The starting design was an antibody Fv for which modelling found no well-defined position on its target, an MD-2-related lipid-recognition domain-containing protein from the repleta group. All structures and binding outcomes described here were computed, not measured.

Target sequence: MSIYYWLIIVTLATPTWSEHTRVKSIECHSFDPENIHIRSCILKPVGRGVKDVYVVIKLPKEPVTNATVRLELKHRGYDKPVLYSFTVDACRFMSASNRNILANAFYKFLKFDVYTNLNHSCPFTGELIIDHLRFDKNFNFPVRMSLGNYKLMSYWYTYNVLRITIQLNFEITA

Starting design: VH: DVQLQESGPSLVKPSQTLSLTCSVTGDSITFEYWSWIRKFPGNRLEYMGFVDFDGGAYYNPSLKSRISITRDTSKNQYYLDLNSVTTEDTATYYCANLLIDYWGQGTLVTVSA VL: DIVLTQSPATLSVTPGNSVSLSCRASQSVYDNLHWYQQKSHESPRLLIKYASILESGIPSRFSGSGSGTDFTLSINSVETEDFGMYFCQQTDSDPLTFGGGTKLEIK

Predicted starting complex, target first:
């Protein structure tokens, strides 16, 4: 009998007030739909409190050798301040041993090396793929957040031009 | 309200190990990044390393052979061990949560024969 | 390692006047640059995060600007409580590094 089985039984059998991350929706947008096409951007329910993210974005024919990602974490709502932010050179991030700390926390937290083809440095070709990235009750969010509704905005640039936004909407509940 | 407090010796002899404790109250150390920073005479700050939310440790390469940062989640504490100290390790040592705004009060450690 | 060069090393100002402190990075850190204040016998205090975002509880006379390699901390109408050391710090690349500091002192 595995430790996971016992943890599941205890969770189901006891009324607890613990913080949970509930992913609510995902939104993708291309600013260059002729060359960068969003083929899939879906949040699929796969079990009680468990959802999988699928994103497939067709990249231009030419290999991508210059990419920058800006990420912002905010409360949902009008005119809310940025809580956490970072901007990284995606090529350098993937090849360097000295990564941005917050970016690395989110990379590890989301298990991007397992669930995406963003697991190597530039160049990137073909498609950007996120395949069944799972959100379940075992997530330990890498930063402390109060209860409420949030959005995680990512802005994807190639050659210093904004190409794609991916927005993940989620709630921190008791 | 999160509070961090350094504790440990104020005087250490050369070649010994400097061992410090950071006690965290008001939040669990199982979240975020928990770091050690030191301030030398002359106001130079040096980032020493951190322990992350899953217990992994990361060190400044200049210290990598001498430094260990660990944690004990049951005590809500994390620790600095700096081996083989010299007088150049004399500094005020801070624990801090570098992703946001919490710093300990700092503890002066003098390395002297 | 990313070197952060702060200038001037010392800045003397009469209270009521405004000042600007400079931080220059040896390579782009994007907006992963933060400003701290440290008064005598106190711990550092975060003022500005991510180049331009004012930390909660910090007076609005403080502001930050810049991106890439050139950053500025501005203090509009310096007050007597503002004297002390100011440090920039980058979180773009490990190891994290600090600038050498600017001492803000009464003229």
């Amino acid at each position: 009998m595995s430790i996971y089985y016992w943890l599941i039984i205890v969770t189901l059998a006891t009324p607890t007030w613990s913080e949970h991350t509930r992913v609510k929706s995902i939104e993708c947008h291309s600013f260059d739909p002729e060359n960068i096409h969003i083929r899939s951007c879906i949040l699929k329910p796969v079990g009680r409190g468990v959802k999988d993210v699928y994103v497939v974005i067709k990249l231009p024919k030419e290999p991508v050798t210059n990419a920058t990602v800006r990420l912002e974490l905010k409360h949902r709502g009008y005119d809310k301040p940025v809580l956490y932010s970072f901007t990284v050179d995606a090529c350098r991030f993937m090849s360097a041993s000295n990564r941005n700390i917050l970016a690395n926390a989110f990379y590890k937290f989301l298990k991007f090396d397992v669930y995406t083809n963003l697991n190597h440095s530039c160049p990137f070709t073909g498609e950007l793929i996120i395949d069944h990235l799972r959100f379940d009750k075992n997530f330990n969010f890498p930063v402390r957040m109060s209860l409420g509704n949030y959005k995680l905005m990512s802005y994807w640039y190639t050659y210093n031009v904004l190409r794609i936004t991916i927005q993940l909407n989620f709630e921190i509940t008791a | 309200d999160v509070q961090l407090q350094e504790s440990g010796p104020s005087l250490v002899k050369p070649s010994q190990t400097l061992s410090l404790t950071c006690s965290v109250t008001g939040d669990s150390i199982t979240f975020e990044y928990w770091s050690w920073i030191r301030k030398f005479p002359g106001n130079r700050l040096e980032y020493m390393g951190f322990v992350d939310f899953d217990g992994g440790a990361y060190y400044n390469p200049s210290l990598k052979s001498r430094i260990s940062i660990t944690r004990d989640t049951s005590k809500n504490q994390y620790y600095l061990d700096l081996n083989s100290v010299t007088t150049e390790d004399t500094a005020t040592y801070y624990c801090a949560n570098l992703l946001i705004d919490y710093w300990g009060q700092g503890t002066l450690v003098t390395v002297s024969a | 390692d990313i070197v952060l060069t702060q200038s001037p090393a010392t800045l003397s100002v009469t209270p009521g006047n405004s000042v600007s402190l400079s931080c220059r990075a040896s390579q782009s850190v994007y907006d992963n640059l933060h400003w701290y204040q440290q008064k005598s016998h106190e711990s550092p205090r975060l003022l500005i995060k991510y180049a331009s975002i004012l930390e909660s509880g910090i007076p609005s006379r403080f502001s930050g600007s810049g991106s890439g390699t050139d950053f500025t901390l501005s203090i509009n109408s310096v007050e007597t409580e503002d004297f002390g050391m100011y440090f920039c710090q980058q979180t773009d690349s490990d190891p994290l590094t600090f600038g050498g500091g600017t001492k803000l002192e009464i003229k």

Residues are numbered sequentially along each chain. Those marked heavy or light belong to the binder.

## Heavy D54L

The heavy D54L variant, altered in CDR-H2, was predicted to engage the target less well than the starting design. Neither had a reliable pose, so no contact explained the cost of replacing aspartate with leucine. The change was dropped.

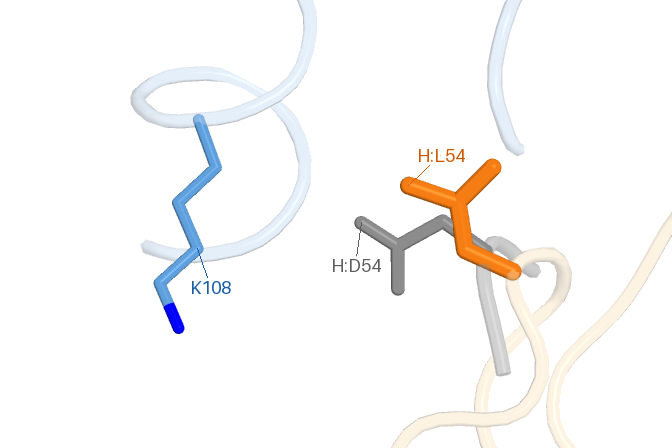
Heavy D54L near target Lys108, with the old side chain in gray, the new one in orange and target residues in blue. In every panel, a dashed line is a polar contact in that particular model; a bond that most other predictions lack is treated as absent in the text.

## Heavy D54Y

Carrying heavy D54Y, the binder underperformed the running best in predicted binding. Its placement remained uncertain. Neither an aliphatic nor an aromatic replacement had helped, so heavy Asp54 stayed.

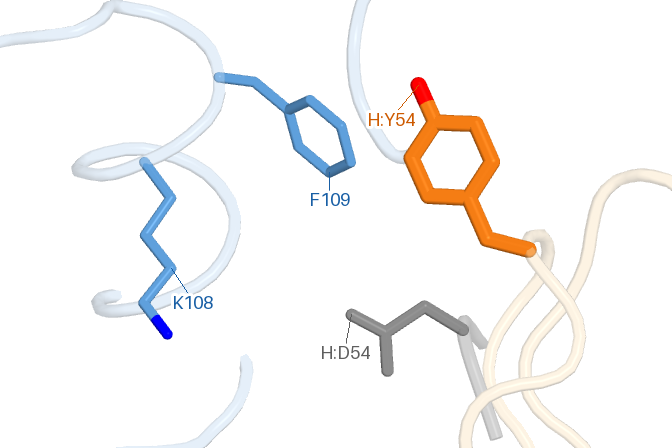
Heavy D54Y with target Lys108 and Phe109.

## Heavy E32Y

When heavy E32Y was applied in CDR-H1, predicted binding strengthened greatly, and the variant became the running best. A defined pose emerged, with heavy Tyr32 lying against target Val143 and Arg144. It hydrogen-bonded to the backbone of target Arg144, while its own backbone bonded to that of target Pro142. An aromatic ring probably suited this partly nonpolar loop better than a carboxylate.

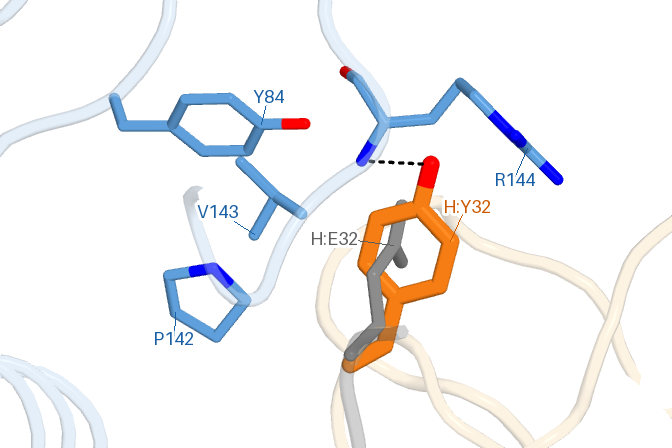
Heavy E32Y with target Tyr84, Pro142, Val143 and Arg144.

## Light D92M

The light D92M variant's modelled engagement fell sharply. In CDR-L3, light Asp92 had formed a salt bridge with target Arg92 and a main-chain hydrogen bond with target Asn100, whereas methionine only grazed the surface. Hydrogen bonds from light Ser28 to target Arg92 and light Tyr30 to target Asp89 also disappeared. The aspartate appeared to anchor a wider polar network and was retained.

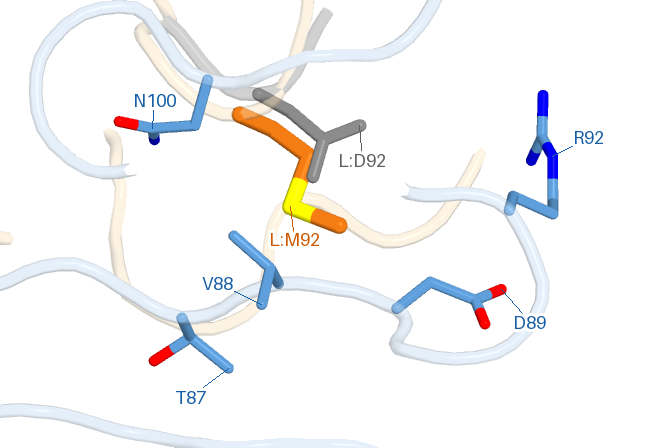
Light D92M with target Asp89, Arg92 and Asn100.

## Light T91S + D94S

With light T91S + D94S in CDR-L3, the binder outperformed the running best in predicted binding, and both changes were kept. Light residue 91 preserved its backbone hydrogen bond to target Asn100. Light Ser94 kept the aspartate's main-chain bond with target Arg99, added another with target Asn98, and rested against that residue.

A small, neutral side chain may have let the loops fit more closely, although neither change was tested alone. Elsewhere, heavy Leu98 reached target Ile101, while heavy Phe31 left target Val143 and Arg144.

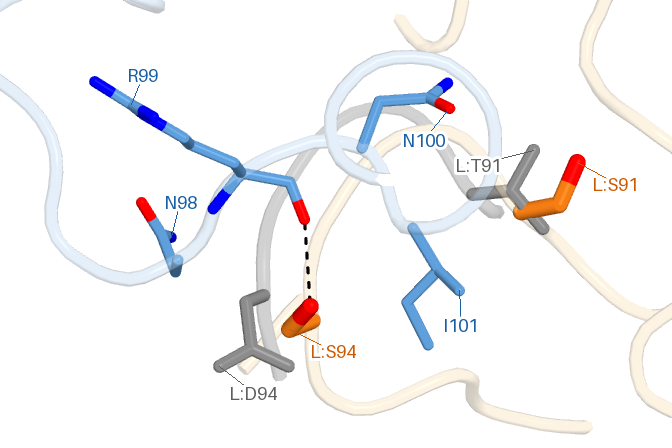
Light T91S + D94S with target Asn98, Arg99, Asn100 and Ile101.

## Light Y30R

Introducing light Y30R in CDR-L1 weakened computed binding, and the tyrosine stayed. Both side chains lay against target Thr87, but with arginine the salt bridge between light Asp92 and target Arg92 was lost. An extra positive charge nearby may have disturbed that pair.

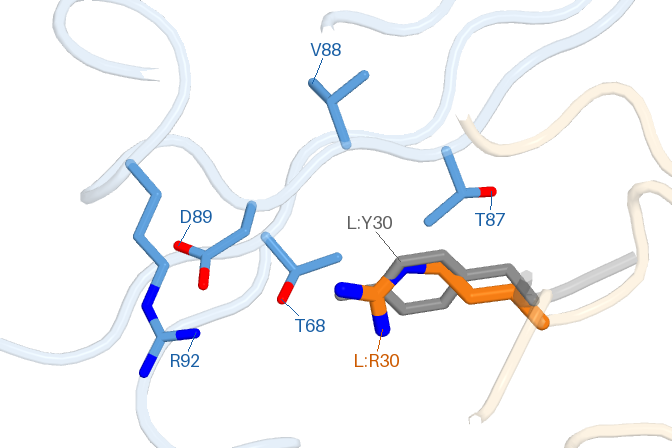
Light Y30R with target Thr87, Asp89 and Arg92.

## Light I53V

The light I53V variant was predicted to engage more strongly and became the running best. This CDR-L2 isoleucine had rested on target Val82, whereas the shorter valine only brushed target Pro81 and Val82. The contacts did not explain the gain.

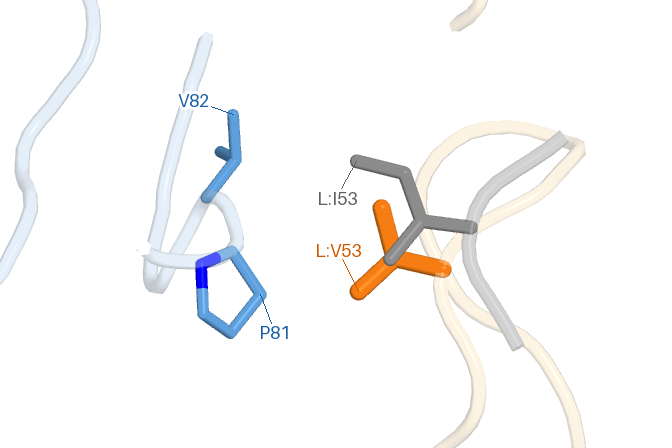
Light I53V with target Pro81 and Val82.

## Heavy Y32E + light S94R

The binder carrying heavy Y32E + light S94R fell below the running best in predicted binding and was set aside. Heavy Glu32 contacted target Arg144 but lacked the tyrosine's packing against target Pro142 and Val143. Light Arg94 preserved the serine's contacts and added a hydrogen bond to the backbone of target Ser97. Given the earlier effect of heavy E32Y alone, lost nonpolar packing was the likelier cause.

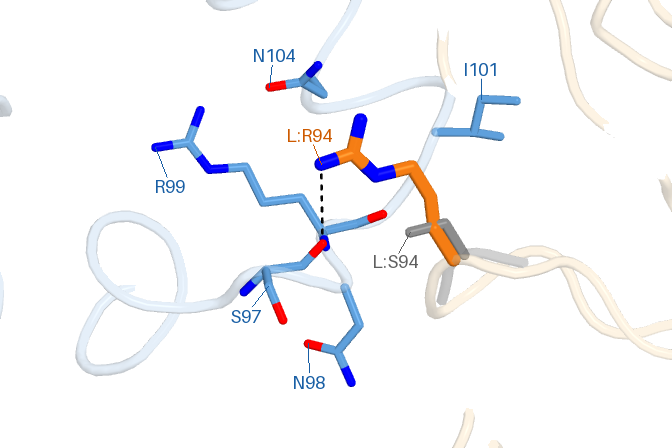
Light S94R with target Ser97, Asn98, Arg99 and Ile101.

## Heavy F53P + heavy L99T + light Y30F

When heavy F53P + heavy L99T + light Y30F were applied, modelled binding strengthened, and all three were carried forward. Light Phe30, lacking the tyrosine hydroxyl, extended its packing from target Thr87 to Thr68 and Val88. In CDR-H3, heavy Thr99 kept the leucine's contact with target Tyr84 and added target Leu102.

Heavy Pro53 gave up the phenylalanine's contact with target Phe109, and heavy Asp54 lost a salt bridge to target Lys108. The broader packing may have outweighed these losses, but no single change could be credited.

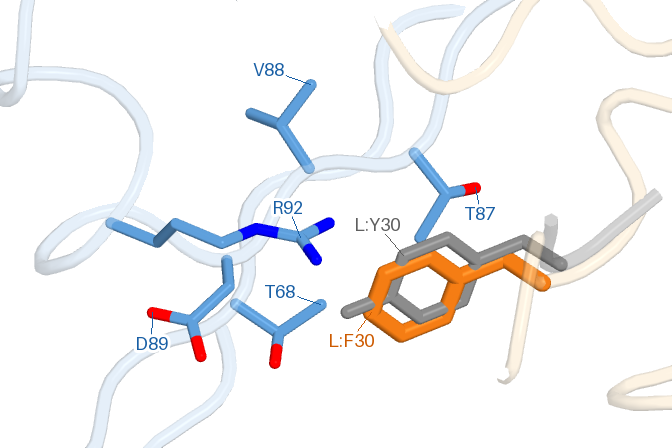
Light Y30F with target Thr68, Thr87 and Val88.

## Light V29I

The light V29I variant's predicted engagement remained about the same. Neither side chain made lasting contact from this CDR-L1 position, which probably explained the tolerance. Light Ser94 lost its packing against target Asn98, and the change was not adopted.

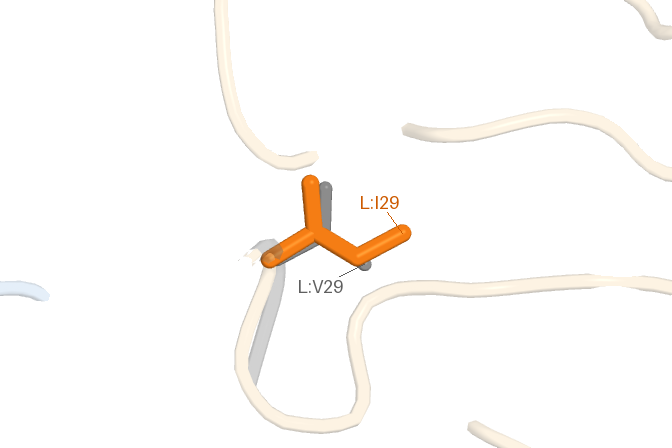
Light V29I, with no target residue near enough to be drawn.

## Light D31E + L33F

Carrying light D31E + L33F in CDR-L1, the binder surpassed the running best in computed binding and replaced it. Light Asp31 had formed a salt bridge with target Arg70, whereas the glutamate merely skimmed target Thr87. Light residue 33 had no persistent target contact in either form.

However, light Phe30 gained packing against target Asp89, and heavy Ser28 against target Trp17. The benefit may have come indirectly through loop positioning, though the two contributions could not be separated.

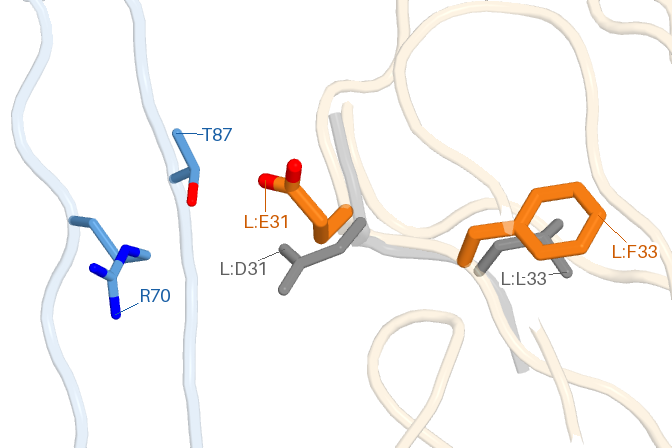
Light D31E + L33F with target Arg70 and Thr87.

## Heavy Y32L + light V53L

With heavy Y32L + light V53L applied, predicted binding was essentially unchanged, and neither was kept. Heavy Leu32 still covered target Pro142 and Val143 but no longer Arg144, against which heavy Asp27 now packed. Light Leu53 met target Val82 more fully than valine had, while light Tyr50 lost that contact. Nonpolar bulk might therefore suffice at heavy position 32, although opposing effects could have cancelled.

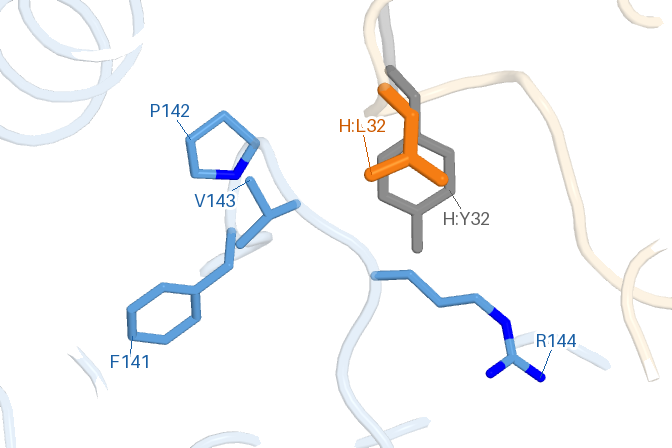
Heavy Y32L with target Phe141, Pro142, Val143 and Arg144.

## Heavy L98I + light E31Q

The heavy L98I + light E31Q variant's modelled engagement held roughly steady, so the running best stood. In CDR-H3, heavy Ile98 kept the leucine's contact with target Ile101 and added target Leu102. Light Gln31, like glutamate, only grazed target Thr87, suggesting that charge mattered little there. A new hydrogen bond between light Ser93 and target Arg92 brought no evident net benefit.

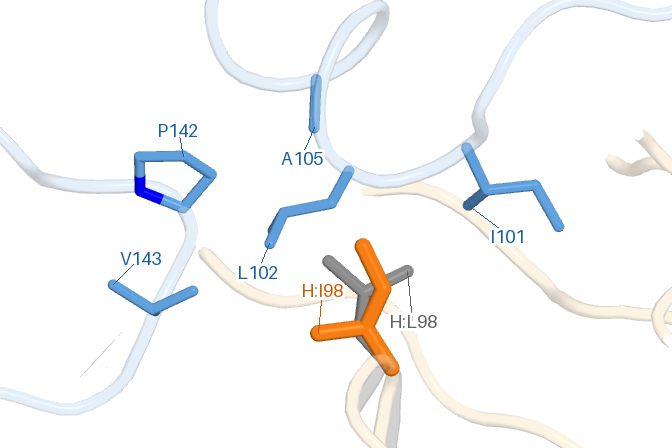
Heavy L98I with target Ile101, Leu102 and Ala105.

## Heavy D27I

The binder carrying heavy D27I in CDR-H1 roughly matched the running best in predicted binding and was not taken forward. A salt bridge with target Arg144 gave way to packing against the same residue. Heavy Ser28 and Tyr33 lost contact with target Trp17 and Pro142, respectively, while light Ser93 gained a hydrogen bond to target Arg92. These exchanges apparently balanced.

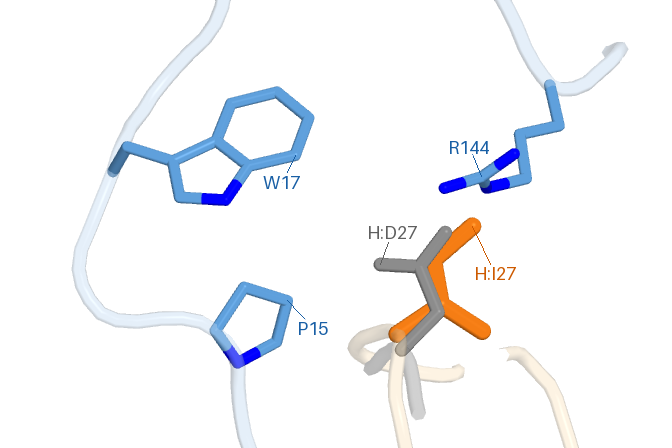
Heavy D27I with target Pro15, Trp17 and Arg144.

## The final design and the target's preferences

The best design combined heavy E32Y + F53P + L99T with light Y30F + D31E + L33F + I53V + T91S + D94S. It had a confidently modelled interface and was predicted to bind far better than the start.

Final design: VH: DVQLQESGPSLVKPSQTLSLTCSVTGDSITFYYWSWIRKFPGNRLEYMGFVDPDGGAYYNPSLKSRISITRDTSKNQYYLDLNSVTTEDTATYYCANLTIDYWGQGTLVTVSA VL: DIVLTQSPATLSVTPGNSVSLSCRASQSVFENFHWYQQKSHESPRLLIKYASVLESGIPSRFSGSGSGTDFTLSINSVETEDFGMYFCQQSDSSPLTFGGGTKLEIK

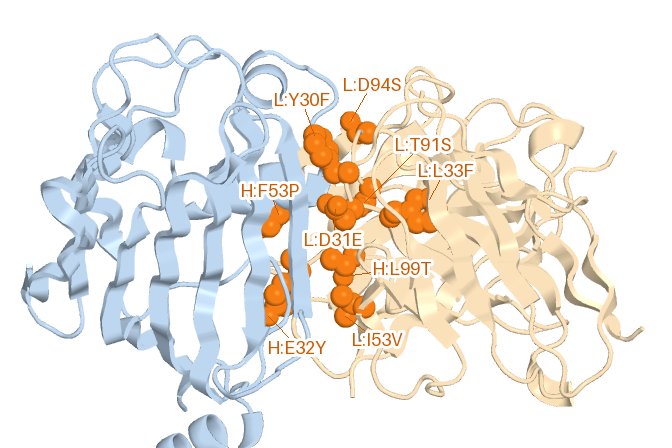
The final complex, with the target in pale blue, the binder in pale orange and side chains that differ from the start as orange spheres.

The predictions most clearly favored tyrosine, or possibly leucine, at heavy position 32 against target Pro142 and Val143, and aspartate at light position 92 opposite target Arg92. As parts of combined changes, they favored serines at light positions 91 and 94 along target Asn98 to Asn100, phenylalanine at light position 30 over target Thr87, and threonine at heavy position 99 beside target Tyr84 and Leu102.

Hydrophobic side chains at heavy positions 47, 50 and 98 and light position 96 surrounded target Ile101. Light Asn32, Lys49 and Tyr50 hydrogen-bonded to the backbone of the target strand spanning Leu83 to Thr87, and heavy Asp52 paired with target Lys108. Most of these supporting positions were never varied.

The predictions disfavored glutamate at heavy position 32, methionine at light position 92, arginine at light position 30 and, in the starting background, bulky replacements for heavy Asp54. More contact was not always preferred: at light position 53, they favored valine over isoleucine even though it touched the target less.